The target is a DUF7660 domain-containing protein from Nonomuraea glycinis.

Target sequence (residues cited without a prefix): MDLVTDTERIVTREDLANFVAALAAAADSPEVDEWENNNLPRFLDGLSGWLYGMRGYFVNQGLNEPEQPSWKLVGEMLAAATLYE

Starting antibody Fv (heavy chain H: and light chain L:, each numbered sequentially): VH: EVQLQESGPSLVKPSQTLSLTCSVTGDSIKKYLWSWIRKFPGNKLEYMGYIFPFGYTDYHPSLKSRISITRDTSKNQYYLQLNSVTTEDTATYYCASSPKGVWGAGTTVTVSS VL: DIVLTQSPATLSVTPGDSVSLSCRASQSVIDRLHWYQQKSHESPRLLIKYISTLESGIPSRFSGSGSGTDFTLSINSVETEDFGMYFCQQRRFGLHTFGGGTKLEIK

Predicted starting complex, target first:
């Protein structure tokens, strides 16, 4: 799967659910070897690290951090958790 | 097989900008983390920063005011700019990928009058 | 900033000796601790990832252990091609840091 392209398509909760199902399928395939965080403890640690540093993600884009996450933002943070350290 | 090769000047004068290119073959730079790392005289390694698949960058706090990492996905290249260099920036500069753990051969840059 | 302290700075040995290199972190890095070898005139080579996972193509005489803040690289029966610099790297807190290195040299 192309994580960047696939997160760009997320608008609804159902879109997010479909994205997460695809992520689960990738985790159960050879594609998982392209992830830095390819086990549950490391994935959750990566997600936590991304959330602590996420202000920088919005600053990089010239944006304000939203008060509430969109469905797309939830997909983006899960995608980032596969690689972020 | 991912391969990385650094290119750029070997000599830069103090106060100028150091500009380096990393050329990547074997996979797309849209994937993985792509880093710049330098080794000082005396064998000390410093992780300078990286560019992430979404284009997000993060930098060593000591360099944040003068470093920029960018990419050109059509050329499969990413770049280092380091502004206002001093003799303390003399080092061997490496580009590297993660999680693949692959490094370029390195390029030595001397900052001198 | 996480500081990684490697010791000793230099280790002089005869081929065939078994050795241990220490890396200590100023705070927990969980399992995000890696070891690199760098020989003269070469780029660093990843030896061990995530404390103890041997990278493909690395000889089984290399091993890693430890947890949290205290980590060890062990070389069982050093060979002549093993001389060089060894660095630990942590990759947990958004920006990665290296230890100061241990030089393994022939006695």
């Amino acid at each position: 799967m192309d994580l960047v392209t696939d997160t760009e398509r997320i608008v609804t909760r159902e879109d997010l659910a479909n994205f997460v199902a695809a992520l689960a399928a990738a985790a159960d395939s050879p594609e998982v070897d392209e992830w830095e965080n390819n086990n549950l403890p490391r994935f959750l640690d990566g997600l936590s690290g991304w959330l602590y540093g996420m202000r920088g993600y919005f600053v990089n884009q010239g944006l304000n951090e939203p008060e509430q996450p969109s469905w797309k933002l939830v997909g983006e943070m899960l995608a980032a958790a596969t690689l972020y350290e | 097989e991912v391969q990385l090769q650094e290119s750029g000047p070997s000599l830069v004068k103090p106060s100028q900008t150091l500009s380096l290119t990393c050329s990547v073959t074997g996979d797309s730079i849209k994937k993985y983390l792509w880093s710049w790392i330098r080794k000082f005289p005396g064998n000390k390694l410093e992780y300078m920063g990286y560019i992430f698949p979404f284009g997000y960058t993060d930098y060593h706090p000591s360099l944040k005011s003068r470093i920029s990492i960018t990419r050109d996905t059509s050329k499969n290249q990413y770049y280092l700019q380091l502004n206002s260099v001093t003799t303390e920036d003399t080092a061997t500069y490496y580009c590297a990928s993660s999680p693949k753990g692959v490094w370029g051969a390195g390029t030595t840059v001397t900052v001198s009058s | 900033d996480i500081v990684l302290t490697q010791s000793p700075a230099t280790l002089s040995v005869t081929p065939g000796d078994s050795v241990s290199l220490s890396c200590r972190a100023s705070q927990s890095v969980i399992d995000r601790l890696h070891w690199y070898q760098q020989k003269s005139h070469e780029s660093p080579r990843l030896l061990i990832k995530y404390i103890s996972t041997l990278e493909s193509g690395i000889p089984s005489r290399f091993s890693g252990s430890g947890s949290g803040t205290d980590f060890t690289l062990s070389i069982n029966s050093v060979e002549t091609e093993d001389f060089g610099m060894y660095f630990c790297q942590q990759r947990r807190f958004g920006l990665h840091t290296f230890g100061g290195g241990t030089k393994l040299e022939i006695k």

Every structure and outcome here comes from computational prediction, and none has been confirmed by experiment.

## Step 1: L:Y50T

The swap L:Y50T ranks worse than the starting design, which remains the baseline. In CDR-L2, L:Tyr50 lies against Arg42 and hydrogen-bonds to the side chain and backbone of Glu36. Threonine only grazes Arg42, and its hydroxyl probably sits too close to the backbone to reach Glu36.

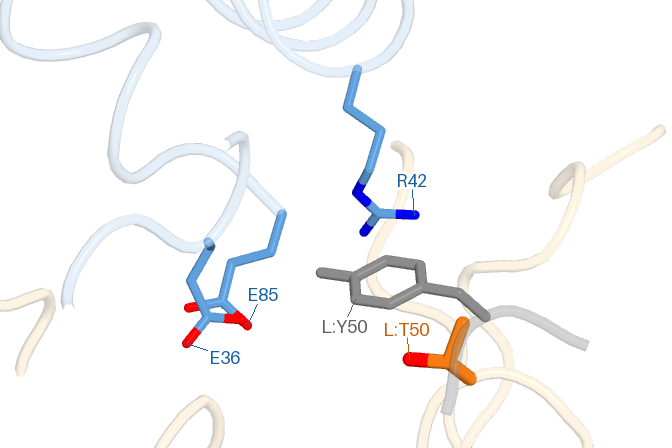
L:Y50T, with the old side chain in gray, the new one in orange, and target residues Glu36, Arg42 and Glu85 in blue. In every panel, a dashed line is a polar contact in that particular model; the description keeps to bonds found in a majority of the models.

## Step 2: L:Y50I

L:Y50I also ranks worse than the baseline. Isoleucine keeps the contact with Arg42 but cannot hydrogen-bond to Glu36. Both replacements lose those bonds, suggesting that tyrosine offers more than bulk.

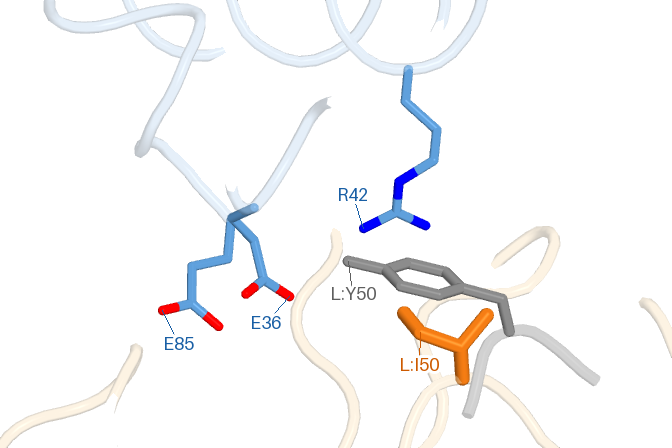
L:Y50I with target residues Glu36, Arg42 and Glu85.

## Step 3: L:I30F

With L:I30F, the design ranks better and becomes the baseline. L:Ile30 in CDR-L1 touches only Asp45, whereas phenylalanine also covers Pro41 and Arg42. The broad ring plausibly buries more of this helix surface. Elsewhere, L:His96 gains a hydrogen bond to the Glu85 backbone.

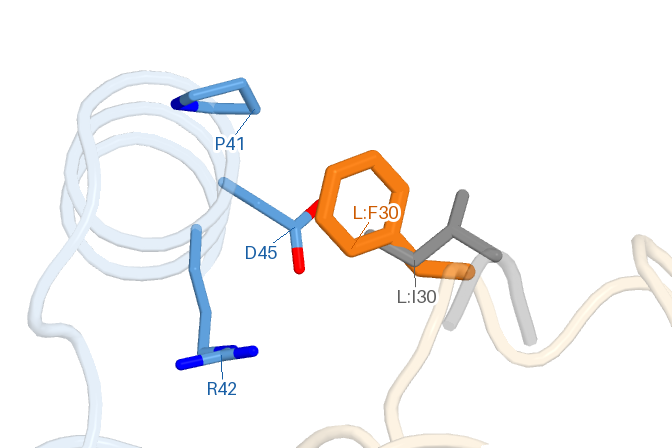
L:I30F with target residues Pro41, Arg42 and Asp45.

## Step 4: L:R91Y

L:R91Y ranks worse and is dropped. L:Arg91 in CDR-L3 forms salt bridges with Glu36 and Glu85. Tyrosine touches both and hydrogen-bonds to Glu36, but a neutral ring seems a poor substitute for positive charge between acidic side chains.

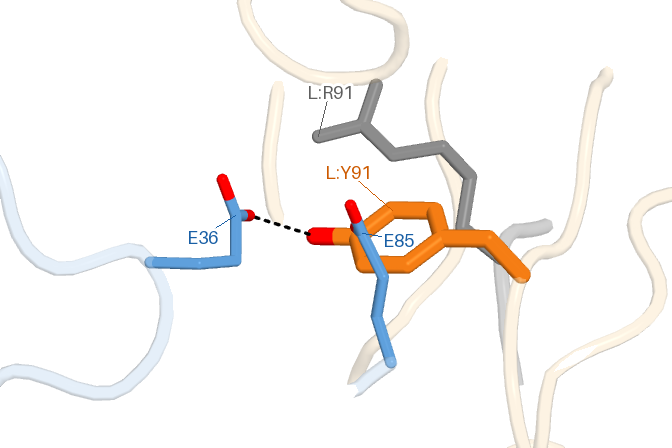
L:R91Y with target residues Glu36 and Glu85.

## Step 5: L:R92K

L:R92K leaves the ranking about the same, so the baseline keeps arginine. Either side chain forms a salt bridge from CDR-L3 to Asp45, suggesting that the charge matters more than the group carrying it.

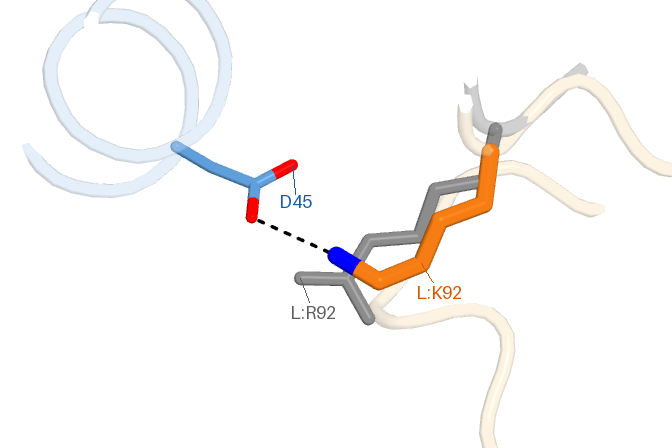
L:R92K with target residue Asp45.

## Step 6: H:Y32R and H:L33F

Together, H:Y32R and H:L33F rank about level with the baseline and are not adopted. In CDR-H1, arginine turns tyrosine's contact with Glu34 into a salt bridge, while phenylalanine meets Tyr84 where leucine met Glu85. H:Lys100 gains a salt bridge to Glu34 as H:Lys31 loses its own, so gains and losses may cancel.

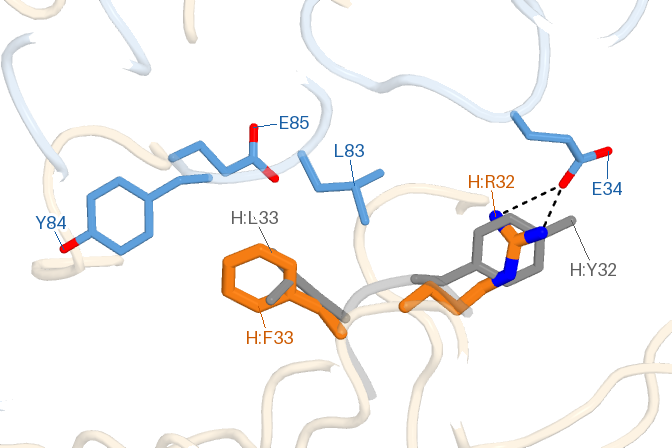
H:Y32R and H:L33F with target residues Glu34, Leu83, Tyr84 and Glu85.

## Step 7: H:F52L and H:T57Q

The pair H:F52L and H:T57Q ranks about the same, and the baseline stands. In CDR-H2, H:Phe52 nestles against Trp50, Ala80, Leu83 and Tyr84, a patch that leucine merely brushes. Glutamine keeps the hydrogen bond that H:Thr57 makes to Asn60 through its backbone. The contacts do not explain why the looser fit is tolerated.

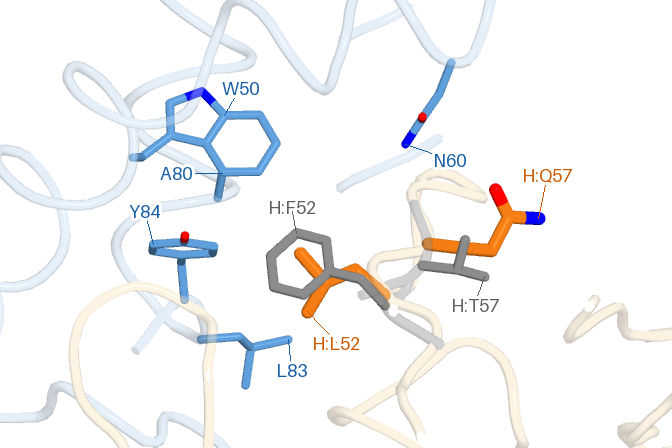
H:F52L and H:T57Q with target residues Trp50, Asn60, Ala80, Leu83 and Tyr84.

## Step 8: H:Y32R and H:P99F

Combining H:Y32R with H:P99F gives a design that ranks better, and both swaps join L:I30F in the baseline. Where tyrosine simply rested against Glu34, H:Arg32 forms a salt bridge with it and hydrogen-bonds to its backbone. In CDR-H3, proline's contact with Glu36 gives way to phenylalanine's with Glu34. The acidic H:Asp27 also no longer sits close to Glu34.

Better surroundings for this glutamate may explain the gain, but neither swap is tested alone, so the credit belongs to the pair.

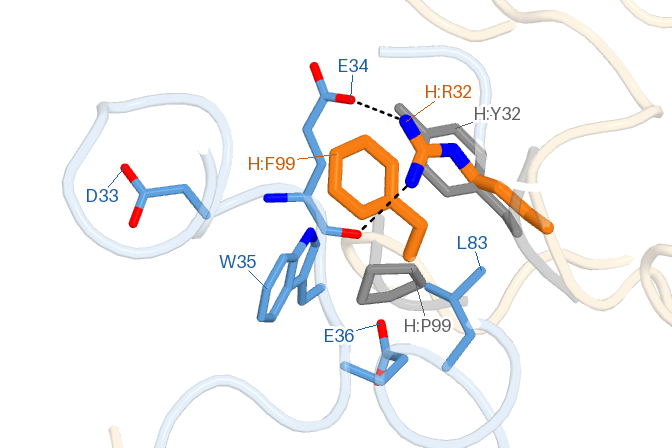
H:Y32R and H:P99F with target residues Asp33, Glu34, Trp35, Glu36 and Leu83.

## Step 9: L:F93Y

After L:F93Y the ranking is essentially unchanged, and phenylalanine stays. L:Phe93 in CDR-L3 touches Asp45, Gly46, Gly49, Tyr84 and Glu85, while tyrosine retains only Gly49. The other contacts may therefore contribute little.

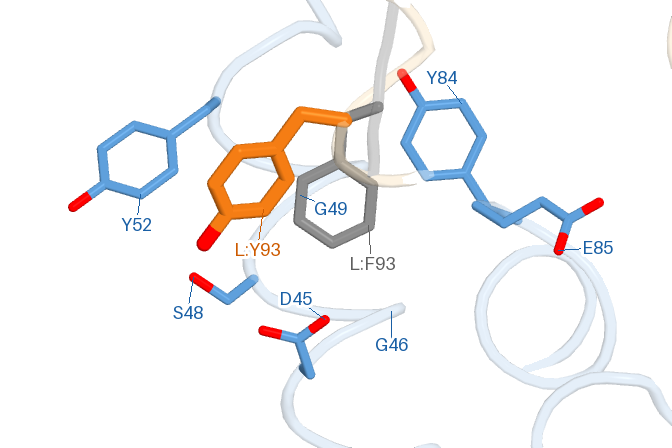
L:F93Y with target residues including Asp45, Gly46, Gly49, Tyr84 and Glu85.

## Step 10: H:R32G and L:D31E

The design with H:R32G and L:D31E ranks worse and is set aside. Glycine gives up arginine's salt bridge and hydrogen bond to Glu34, leaving a faint contact with Leu83. On the light chain, glutamate preserves aspartate's salt bridge to Arg42. Losing the arginine is the likelier cause, although this step cannot separate the swaps.

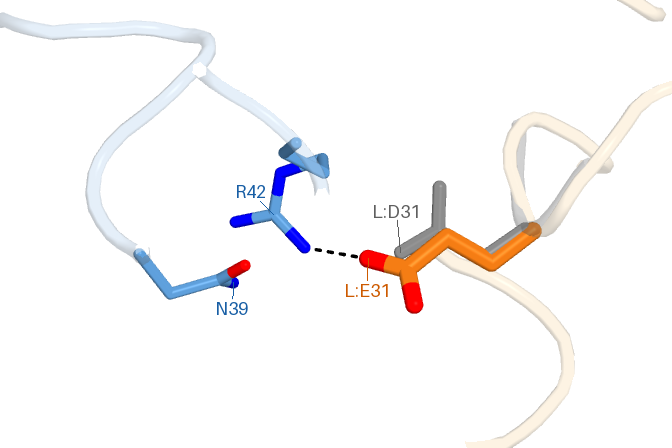
L:D31E with target residues Asn39 and Arg42.

## Step 11: L:D31S and L:R32Q

L:D31S with L:R32Q ranks far worse, and neither is kept. Serine loses the salt bridge from L:Asp31 to Arg42. Its neighbor L:Arg32 hydrogen-bonds to Asn37 and the Arg42 backbone, lies against Arg42 and Glu85, and forms a salt bridge with Asp45. Glutamine manages only a hydrogen bond to Asp45. The antibody also shifts on the target, suggesting that this charged CDR-L1 pair helps set its position.

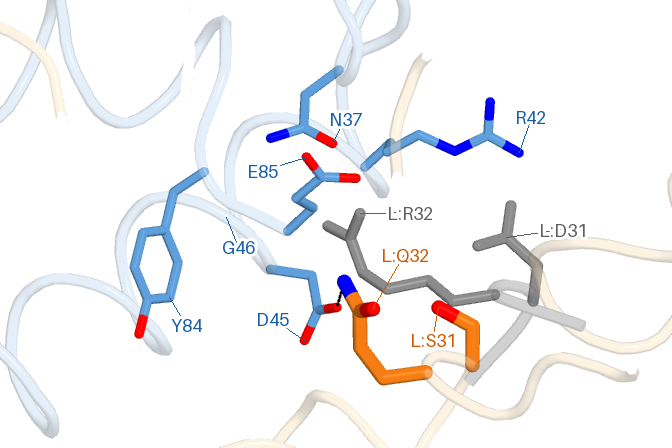
L:D31S and L:R32Q with target residues including Asn37, Arg42, Asp45 and Glu85.

## Step 12: H:F54N

H:F54N ranks worse, leaving the baseline intact. H:Phe54 in CDR-H2 rests against Val4, Tyr57 and Glu76, whereas asparagine scarcely reaches Val4 and Tyr57. A small polar side chain probably leaves this partly nonpolar surface poorly covered.

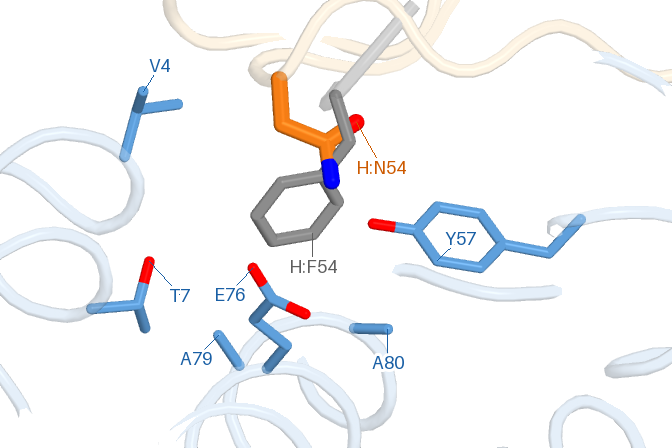
H:F54N with target residues including Val4, Tyr57 and Glu76.

## Step 13: L:R32D

On its own, L:R32D ranks far worse and is discarded. Aspartate makes no lasting contact with the target, and the antibody shifts again. The swap dismantles arginine's network and puts a negative charge where Asp45 and Glu85 would likely repel it.

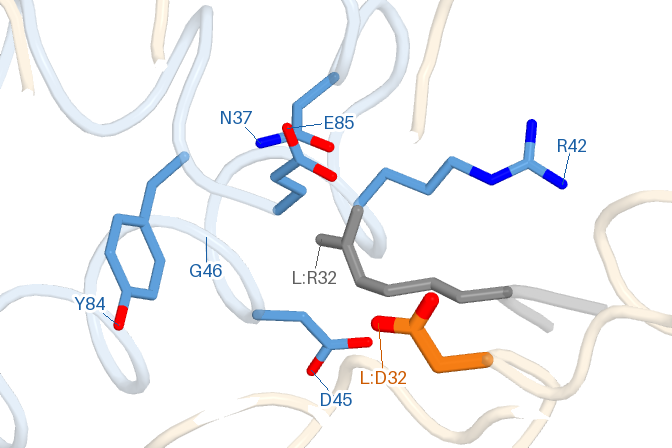
L:R32D with target residues including Asn37, Arg42, Asp45 and Glu85.

## Step 14: L:R32H

L:R32H ranks worse, so arginine stays. Histidine still leans on Arg42 but loses the hydrogen bonds and the Asp45 salt bridge. Taken together, the variants at this position suggest that arginine's reach, charge and hydrogen bonding outweigh any repulsion from nearby Arg42.

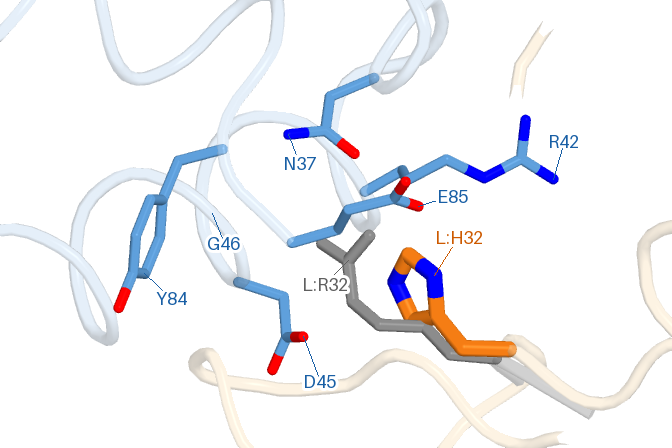
L:R32H with target residues including Asn37, Arg42, Asp45 and Glu85.

## Step 15: H:P53I

H:P53I ranks better and is carried forward. H:Pro53 in CDR-H2 only skims Val4 and Leu83, while isoleucine settles against Val4, Ala79 and Ala80. Its branched hydrocarbon side chain appears to fill this nonpolar patch more fully. H:Tyr50 also gains packing and a hydrogen bond with Tyr84, which may contribute.

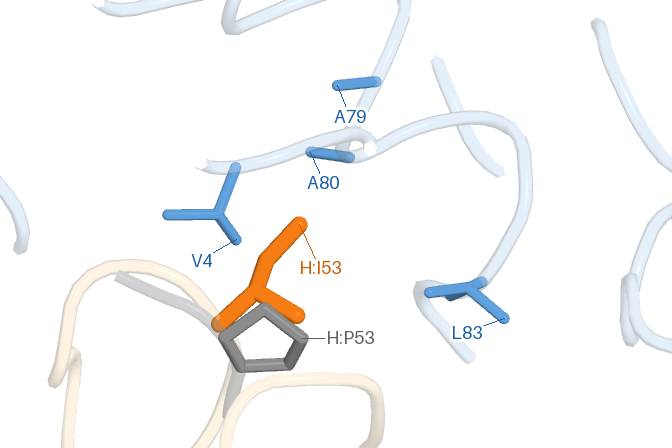
H:P53I with target residues Val4, Ala79, Ala80 and Leu83.

## What the predictions favor

The best design overall carries L:I30F, H:Y32R, H:P99F and H:P53I. It ranks far better than the start, and its interface is predicted with confidence.

Final sequence: VH: EVQLQESGPSLVKPSQTLSLTCSVTGDSIKKRLWSWIRKFPGNKLEYMGYIFIFGYTDYHPSLKSRISITRDTSKNQYYLQLNSVTTEDTATYYCASSFKGVWGAGTTVTVSS VL: DIVLTQSPATLSVTPGDSVSLSCRASQSVFDRLHWYQQKSHESPRLLIKYISTLESGIPSRFSGSGSGTDFTLSINSVETEDFGMYFCQQRRFGLHTFGGGTKLEIK

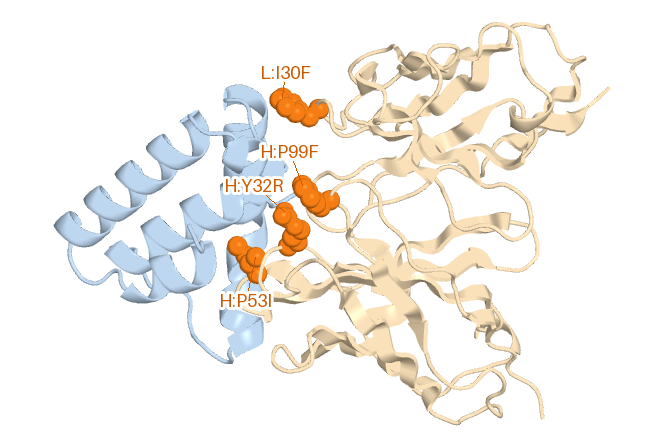
The whole final complex, with the target in pale blue, the binder in pale orange, and side chains that differ from the start as orange spheres.

On the light chain, the predictions favor a network of charges and hydrogen bonds around Glu36, Arg42, Asp45 and Glu85. L:Arg32 has the strongest support, flanked by an acidic residue at L:31 that pairs with Arg42. Arginine is preferred to tyrosine at L:91, while L:92 accepts arginine or lysine. A broad ring suits L:30, and L:50 does best with tyrosine, whose hydroxyl can reach Glu36.

On the heavy chain, they favor H:Arg32 together with H:Phe99 around Glu34, and substantial hydrophobic side chains, H:Ile53 and H:Phe54, against the helical surface around Val4.

The swaps to avoid are those that remove or reverse the charge of L:Arg32, neutralize L:Arg91, shorten L:Tyr50, or make H:Phe54 small and polar.